# Mutations in a minibinder directed at a Bacillus DUF4352 domain-containing protein

The target is a DUF4352 domain-containing protein from Bacillus.

Target sequence: MFASSGSSTQESKSSGSSAKTTAAKTSEEKSNDDAKEKTEFGLNETADLDGTHITVTNVKKSMGNEYFKPNNGNEYVVATLNIENKSDKDISYNPLDFQIQNEDGQITHNTFGPSDDNDLSSGNLTPNGKVSGTITFETKKSKTYKVIYTPEFWNDKKITFNLK

Starting minibinder: QYSTKFLFVQKQNGLYVVYLFDRDTHENEEVKASPRPFTKDEIYNLLKENGVTHYVDKRTGIVYYLEDGVLKERPLQ

In silico complex, binder last:
């Protein structure tokens, strides 16, 4: 819904991004342990999903302003993201690949809000390309939040950033 | 205001992007993008072209609005 380009469908044919989230050194004992790929990260920890490197570098909260107001009981949560393409192919990125989960387990997509930071749009990165921007969420006030990255709906790979 | 729609601008991936936004439905439409901030004349034209009276600049905290055909400005509250 918050795609910056109006009727654009999700055209991120990320054929290469349905990959294994591989924090792993494959040559080690990890393969026997159900290949426990690291899928949960904290602030300033970089996730690697098939060469797509994602870091949440900052989180702030807001009750908005006269034009952007959260619904009763909600607040805005603004996450700053770095995305870097460490693969050998072009990748795409889209704010719609990110959702927020509150303490009640409710999950929602980004929204427009009061932030004056550089908001992230959709786009593409060539190898070694990088982008930084913010994604704004609105959800029920909670003590902790999770930001969930799921670039491909047809597999169940996801990356979770646990934010406090 | 009599309309639930307004324009706002924000910076995205190095561009200044203007959206037409409905504060009640949260529907939006990108209407313009520029590598440079918009001038007051451009803001006036955007307001007229989109049939709205208020333009919110989230970066500077200024609201531009039409009153009696004149573009005025005030702080965002």
């Amino acid at each position: 819904m918050f795609a910056s380009s109006g009727s654009s469908t999700q055209e991120s044919k990320s054929s290469g991004s349905s990959a294994k989230t591989t924090a792993a050194k494959t040559s080690e004992e990890k393969s026997n342990d159900d290949a426990k790929e690291k899928t949960e990260f904290g602030l300033n920890e970089t996730a690697d999903l098939d060469g797509t490197h994602i870091t949440v570098t900052n989180v702030k909260k807001s009750m908005g302003n006269e034009y952007f107001k959260p619904n009763n009981g909600n607040e805005y949560v603004v996450a700053t993201l770095n995305i870097e393409n460490k693969s050998d192919k072009d990748i795409s990125y889209n704010p719609l690949d990110f959702q927020i989960q509150n303490e009640d387990g409710q999950i929602t997509h980004n929204t427009f809000g009061p932030s004056d930071d550089n908001d992230l749009s959709s786009g593409n990165l060539t190898p070694n390309g990088k982008v930084s921007g913010t994604i704004t969420f609105e959800t029920k006030k909670s003590k902790t939040y999770k930001v969930i990255y799921t670039p491909e709906f047809w597999n169940d790979k996801k990356i979770t950033f646990n934010l406090k | 205001q009599y309309s639930t729609k307004f324009l706002f601008v924000q910076k995205q991936n190095g561009l200044y992007v203007v959206y037409l936004f409905d504060r009640d439905t949260h529907e939006n439409e990108e209407v313009k993008a520029s590598p440079r901030p918009f001038t007051k004349d451009e803001i006036y034209n955007l307001l007229k072209e989109n049939g709205v009276t208020h333009y919110v600049d989230k970066r500077t905290g200024i609201v531009y609005y039409l009153e009696d055909g004149v573009l005025k400005e005030r702080p965002l509250q």

All structures and outcomes below are computed rather than measured, so every statement about binding is a prediction drawn from a modelled interface.

## Step 1: K58Y

The first mutation examined is K58Y: binding is predicted to worsen. In the parent, here the starting design, this loop lysine lies against target F68 and hydrogen-bonds to the backbone of target G113. Tyrosine is bulkier, less flexible and uncharged, and may be unable to do both. The variant cannot be placed reliably on the target, so its contacts are unknown, and K58 stays.

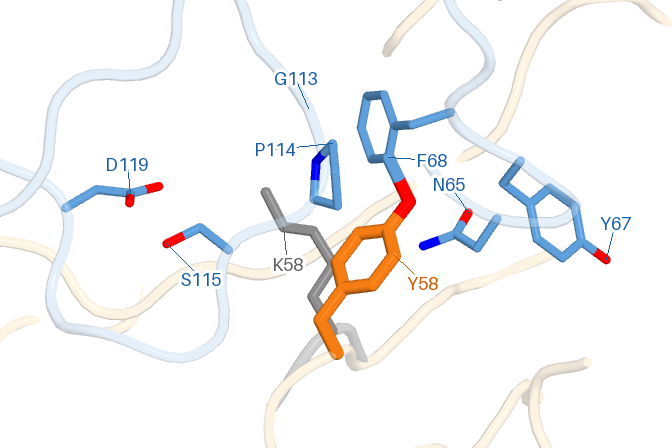
K58Y near target F68 and G113, with the old side chain in gray, the new one in orange and target residues in blue. In every panel, a dashed line is a polar contact in that particular model; the description keeps to bonds found in a majority of the models.

## Step 2: Q12N

Q12N is probably a neutral change for predicted binding. The glutamine, on binder strand 1, only grazes target S121, and the shorter asparagine brushes target N118, D119 and S121. Neither amide makes a firm contact, which may explain why the exchange matters little. The parent is unchanged.

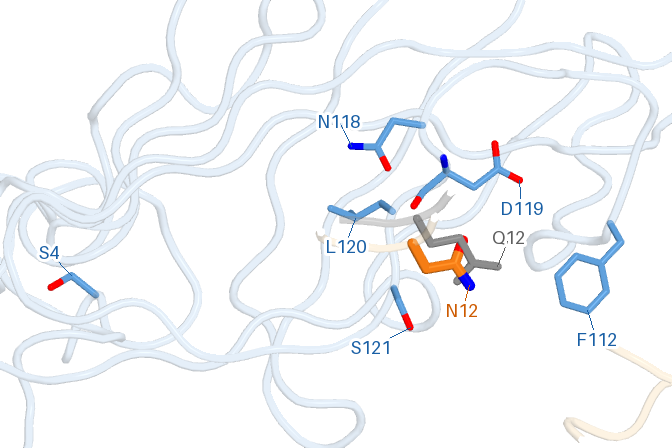
Q12N beside target N118, D119 and S121.

## Step 3: F21M

The F21M variant is predicted to bind the target better. The phenylalanine on binder strand 2 rests against target F68 and F112, whereas methionine touches both only lightly, so the contacts do not explain the gain. A flexible hydrophobic chain may fit more easily than another ring among these aromatics. This variant becomes the parent.

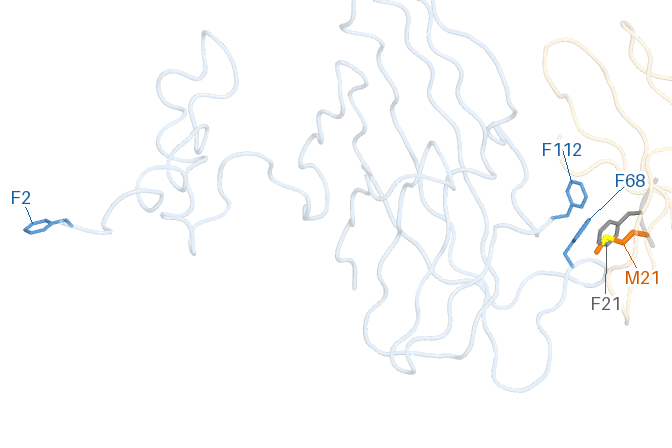
F21M next to target F68 and F112.

## Step 4: F8L

Under F8L, predicted affinity for the target goes down. Leucine at this strand 1 position still meets target F68 and F112, as phenylalanine does, but the binder's F6 loses its contact with target F68. The smaller, branched side chain probably fills the space less well than a broad ring. F8 is retained.

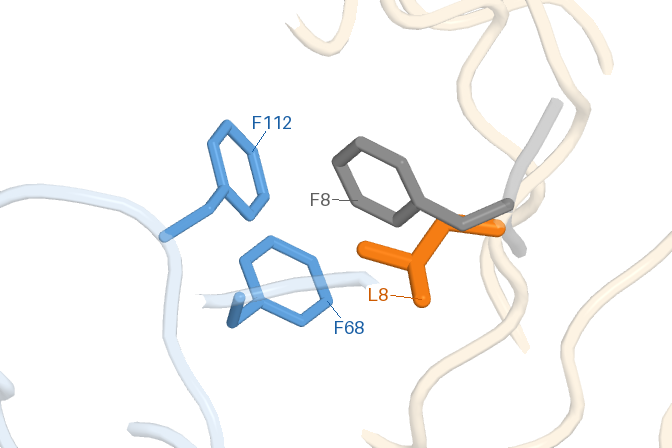
F8L with target F68 and F112.

## Step 5: H26K

The next mutation examined is H26K: binding is predicted to improve. The histidine on binder strand 3 has no persistent partner on the target. Lysine forms a hydrogen bond to the backbone of target K69 and a salt bridge with target E138, and elsewhere binder R59 comes to rest against target D117. A long side chain ending in a positive charge appears well suited to reaching both the backbone and the carboxylate. H26K joins F21M in the parent.

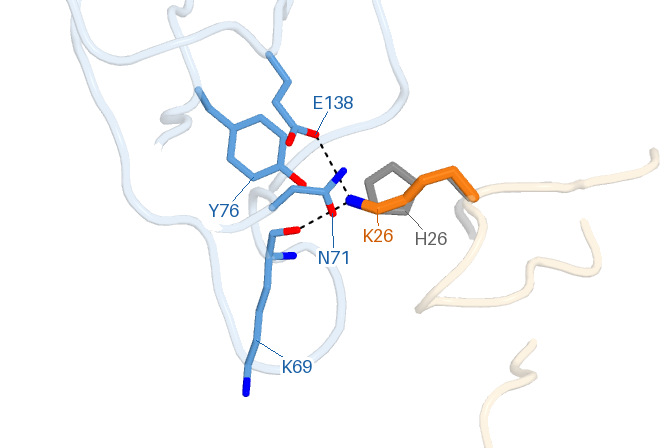
H26K near target K69 and E138.

## Step 6: N13G

N13G probably makes a better binder, according to the model. The loop asparagine hydrogen-bonds to target S122, while glycine bonds through its backbone to target S121. Binder Q10 gains a hydrogen bond to target D119. Binder K58 loses a salt bridge with that aspartate but picks up target P114, and binder R59 moves from target D117 to D116.

Glycine's backbone freedom may let the loop settle more closely, although the benefit cannot be assigned to any one of these contacts. The parent now carries N13G/F21M/H26K.

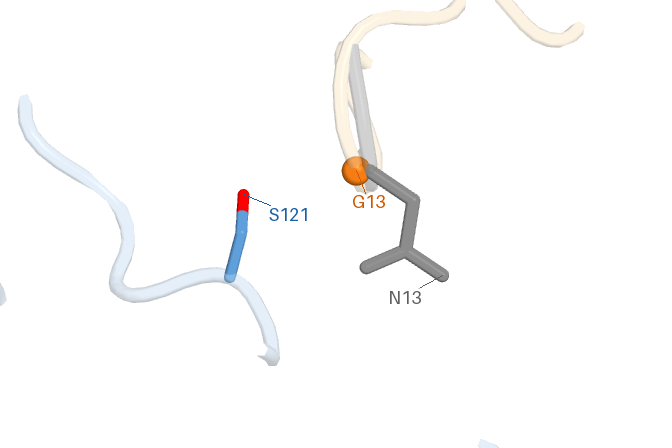
N13G beside target S121, with the old binder superimposed on the new pose.

## Step 7: R59V

The R59V variant is predicted to bind the target worse. The loop arginine lies against target D116, which valine hardly reaches. The binder shifts on the target, its Q10 losing the hydrogen bond to target D119 and its K58 the contact with target P114. A short, β-branched residue may support this loop poorly, and the mutation is not kept.

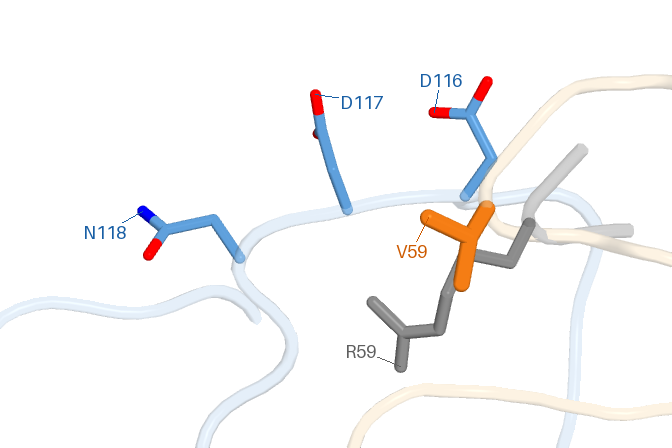
R59V near target D116 and D117.

## Step 8: V63M

Under V63M, predicted affinity goes down sharply. Both residues contact target Y67 from binder strand 5. Binder R23 gains a hydrogen bond to the backbone of target E66, but binder Q10, K58 and R59 lose their respective contacts with target D119, P114 and D116. These distant losses suggest that the longer methionine disturbs the seating of the binder, where compact valine fits. V63 remains.

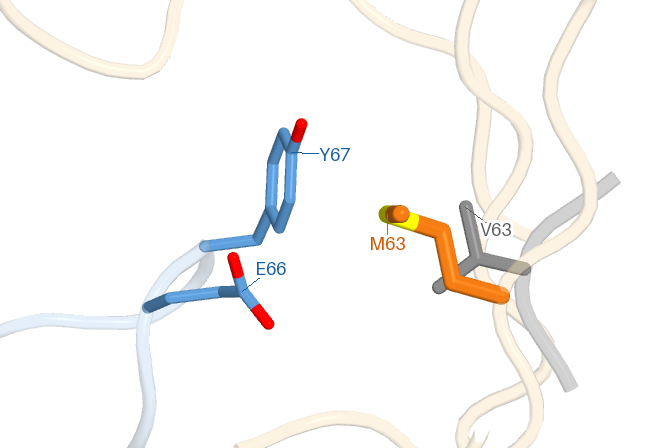
V63M next to target E66 and Y67.

## Step 9: K26D

For K26D, the consequence is clear in the model: binding worsens greatly. Aspartate loses both the hydrogen bond to the target K69 backbone and the salt bridge with target E138, and finds no lasting replacement. The pose moves, and binder K58 comes away from target D116. Aspartate is probably too short for this site, and its charge would be repelled by the glutamate. The parent keeps K26.

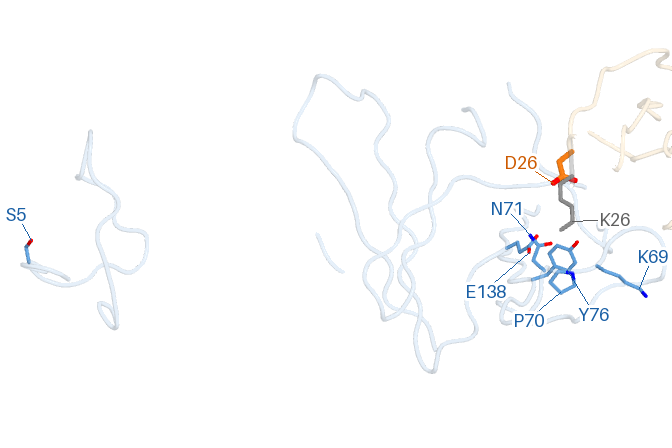
K26D with target K69 and E138.

## Step 10: F8H

F8H is probably a weaker binder by prediction. Histidine preserves the contacts with target F68 and F112, although binder R59 loses target D116. Taken with F8L, this suggests that neither hydrophobicity nor a ring is sufficient alone, and that the site prefers the large nonpolar face of phenylalanine. The mutation is dropped.

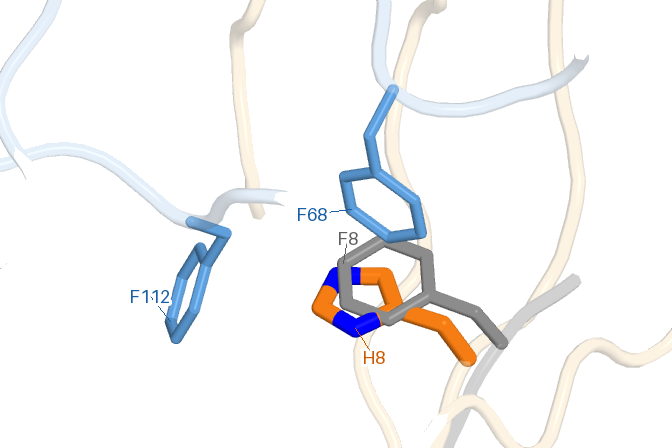
F8H beside target F68 and F112.

## Step 11: M21Y

The M21Y variant is expected to bind the target less well. In the present parent, methionine sits against target F68, while tyrosine reaches both F68 and F112. Binder R23 also gains a hydrogen bond to the target E66 backbone, and binder R59 loses target D116. Both aromatic residues tried at position 21 contact the target more extensively than methionine yet fare worse, perhaps because a rigid ring crowds the site. M21 stays.

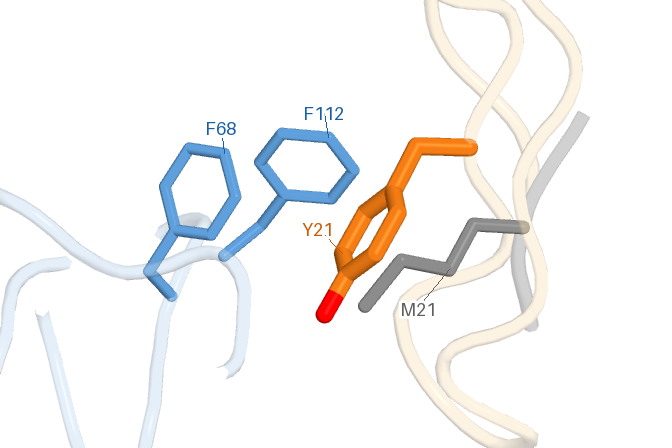
M21Y near target F68 and F112.

## Step 12: Q77Y

Under Q77Y, computed affinity drops steeply. The binder's C-terminal glutamine rests on target E66 and hydrogen-bonds to it through its own backbone, whereas tyrosine merely skims target N65. Binder L76 loses target E66 as well, binder R23 loses target Y67, and the bond from binder Q10 to target D119 disappears. The bulky ring may pull the tail out of position, which would explain how a side-chain change removes a backbone bond. Q77 is retained.

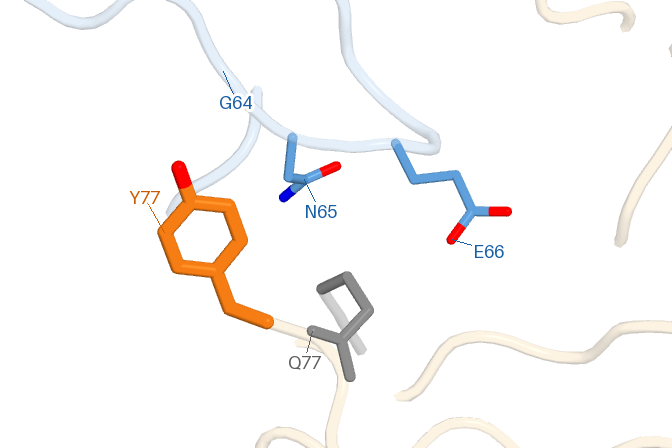
Q77Y next to target N65 and E66.

## Step 13: K26Y

The mutation considered here is K26Y: binding is predicted to become much worse. Tyrosine makes only glancing contact with target G6 and K69, in place of lysine's hydrogen bond and salt bridge. Binder M21 gains target F112 and binder R23 bonds to the target E66 backbone, while binder H54 loses target Y67. Histidine, aspartate and tyrosine all fall short at position 26, which points to lysine's combination of reach and positive charge. The parent is unchanged.

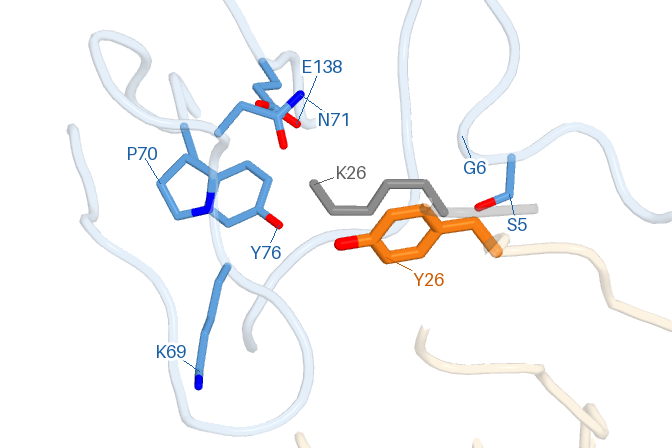
K26Y with target G6, K69 and E138.

## Step 14: E27D

E27D is probably neutral for modelled binding. Neither acidic residue on binder strand 3 engages the target consistently. Binder K58 and R59 both lose contact with target D116 without evident cost, suggesting that those contacts are not decisive by themselves. With no predicted gain, E27 stays.

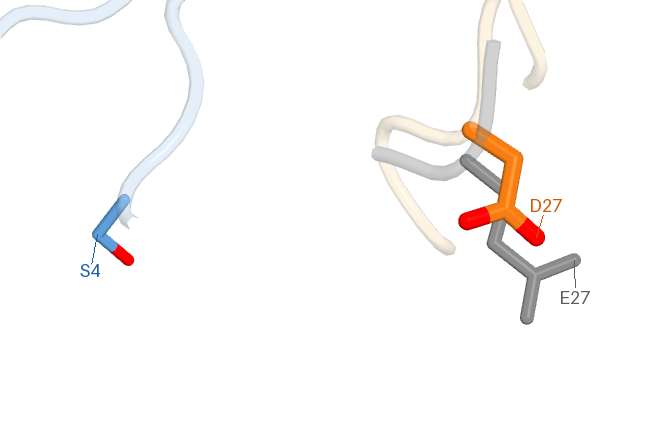
E27D near target S4.

## Step 15: F6M

The F6M variant is predicted to bind more weakly. Both side chains lie against target Y67 and F68 from binder strand 1, so the contacts alone do not account for the loss. A flat, rigid ring may match these two aromatics better than a flexible chain, in contrast to position 21. F6 is kept.

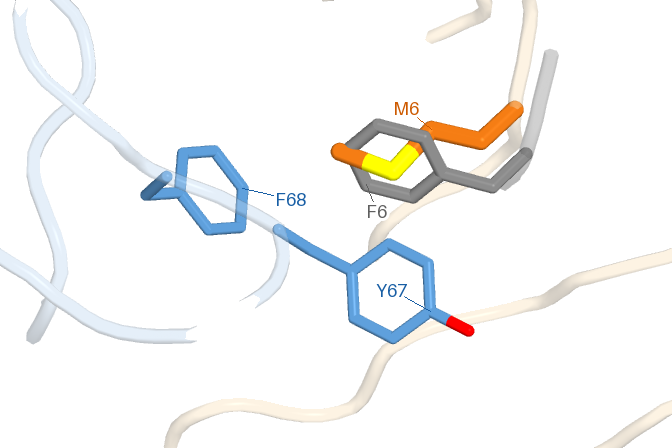
F6M beside target Y67 and F68.

## Step 16: K58Y

Under K58Y, now made in the N13G/F21M/H26K parent, predicted affinity falls markedly. The lysine here runs along target F68, P114, S115 and D116 and hydrogen-bonds to the backbone of target G113. As in step 1, the tyrosine variant has no trustworthy placement. The larger penalty may reflect how much more of the target the lysine now touches. K58 remains.

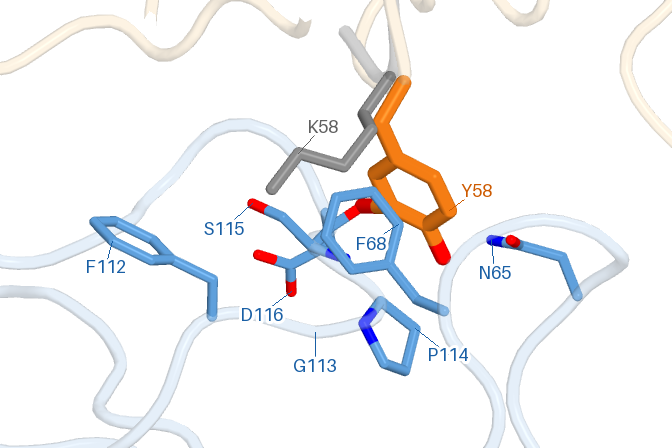
K58Y near target F68 and the G113–D116 segment.

## Step 17: R59Y

The mutation assessed here is R59Y: binding is predicted to hold. Tyrosine rests on target D116, as arginine does. Binder K11 gains a contact with target N118 and a backbone-to-backbone hydrogen bond with target D119, while binder K58 trades its contacts with target F68 and D116 for a bond to the target S115 backbone. Together with R59V, this suggests that size or shape matters more than charge at position 59. The parent keeps R59.

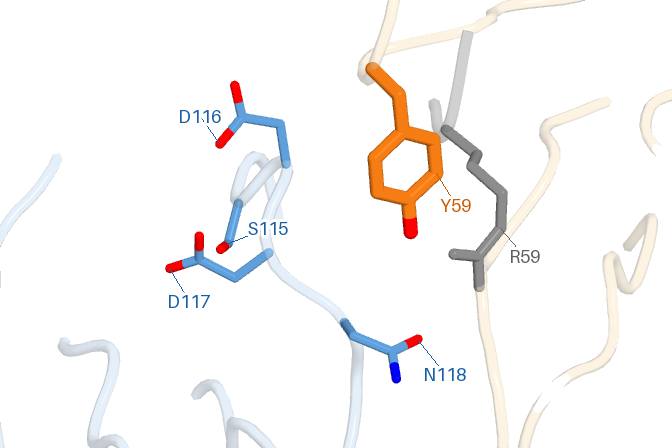
R59Y next to target S115, D116 and N118.

## Step 18: Y19S

Y19S probably gives a poorer binder in the model. Tyrosine on binder strand 2 lies against target F112, whereas serine makes no sustained contact. Binder M21 picks up that phenylalanine, but binder Q10, K58 and R59 lose target D119, P114 and D116, respectively. Serine is presumably too small to cover the target's ring, and Y19 is retained.

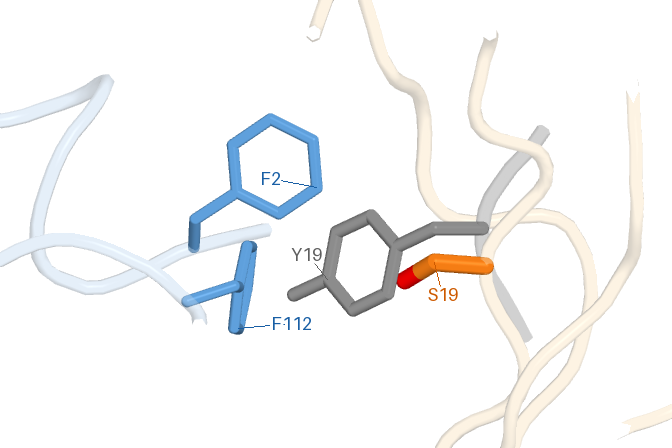
Y19S with target F112.

## The resulting design and the target's preferences

The best design overall carries N13G/F21M/H26K. It is predicted to bind far better than the starting design, and its interface is modelled with confidence.

Final minibinder: QYSTKFLFVQKQGGLYVVYLMDRDTKENEEVKASPRPFTKDEIYNLLKENGVTHYVDKRTGIVYYLEDGVLKERPLQ

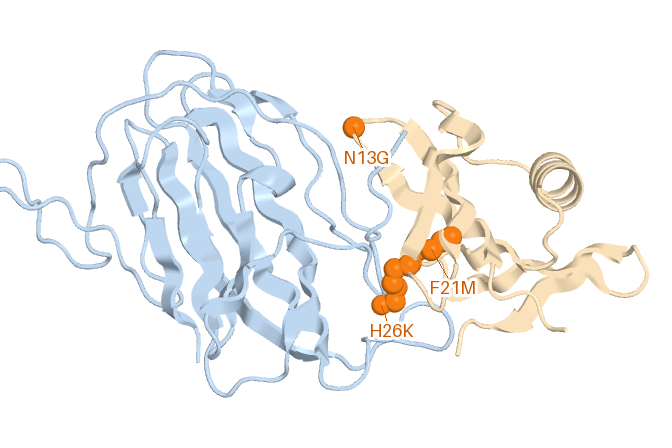
The final complex, with the target in pale blue, the binder in pale orange and the side chains changed by N13G/F21M/H26K as orange spheres.

The predictions favor a closely fitted, largely hydrophobic surface over the target's loop aromatics Y67, F68 and F112. On the binder, this means phenylalanine at positions 6 and 8, tyrosine at 19, flexible methionine at 21 and compact valine at 63. Binder R23, N28, H54, V56, R74 and L76 also contact these aromatics, but their preferences are untested.

Around this core, the predictions favor lysine at binder position 26 for target E138 and the K69 backbone, and lysine at 58 for the target G113–D116 loop. They also favor glycine at binder position 13, near target S121, and glutamine at 77, against target E66. Binder position 59 accepts arginine or tyrosine, and positions 12 and 27 tolerate the conservative changes tried.

The changes to avoid, by these predictions, are tyrosine at binder positions 26, 58 or 77, an acid at 26, and methionine at 63, which carry the heaviest penalties. Smaller side chains at 6, 8 and 19, valine at 59 and an aromatic ring at 21 are also disfavored, even in cases where the residue still touches the target.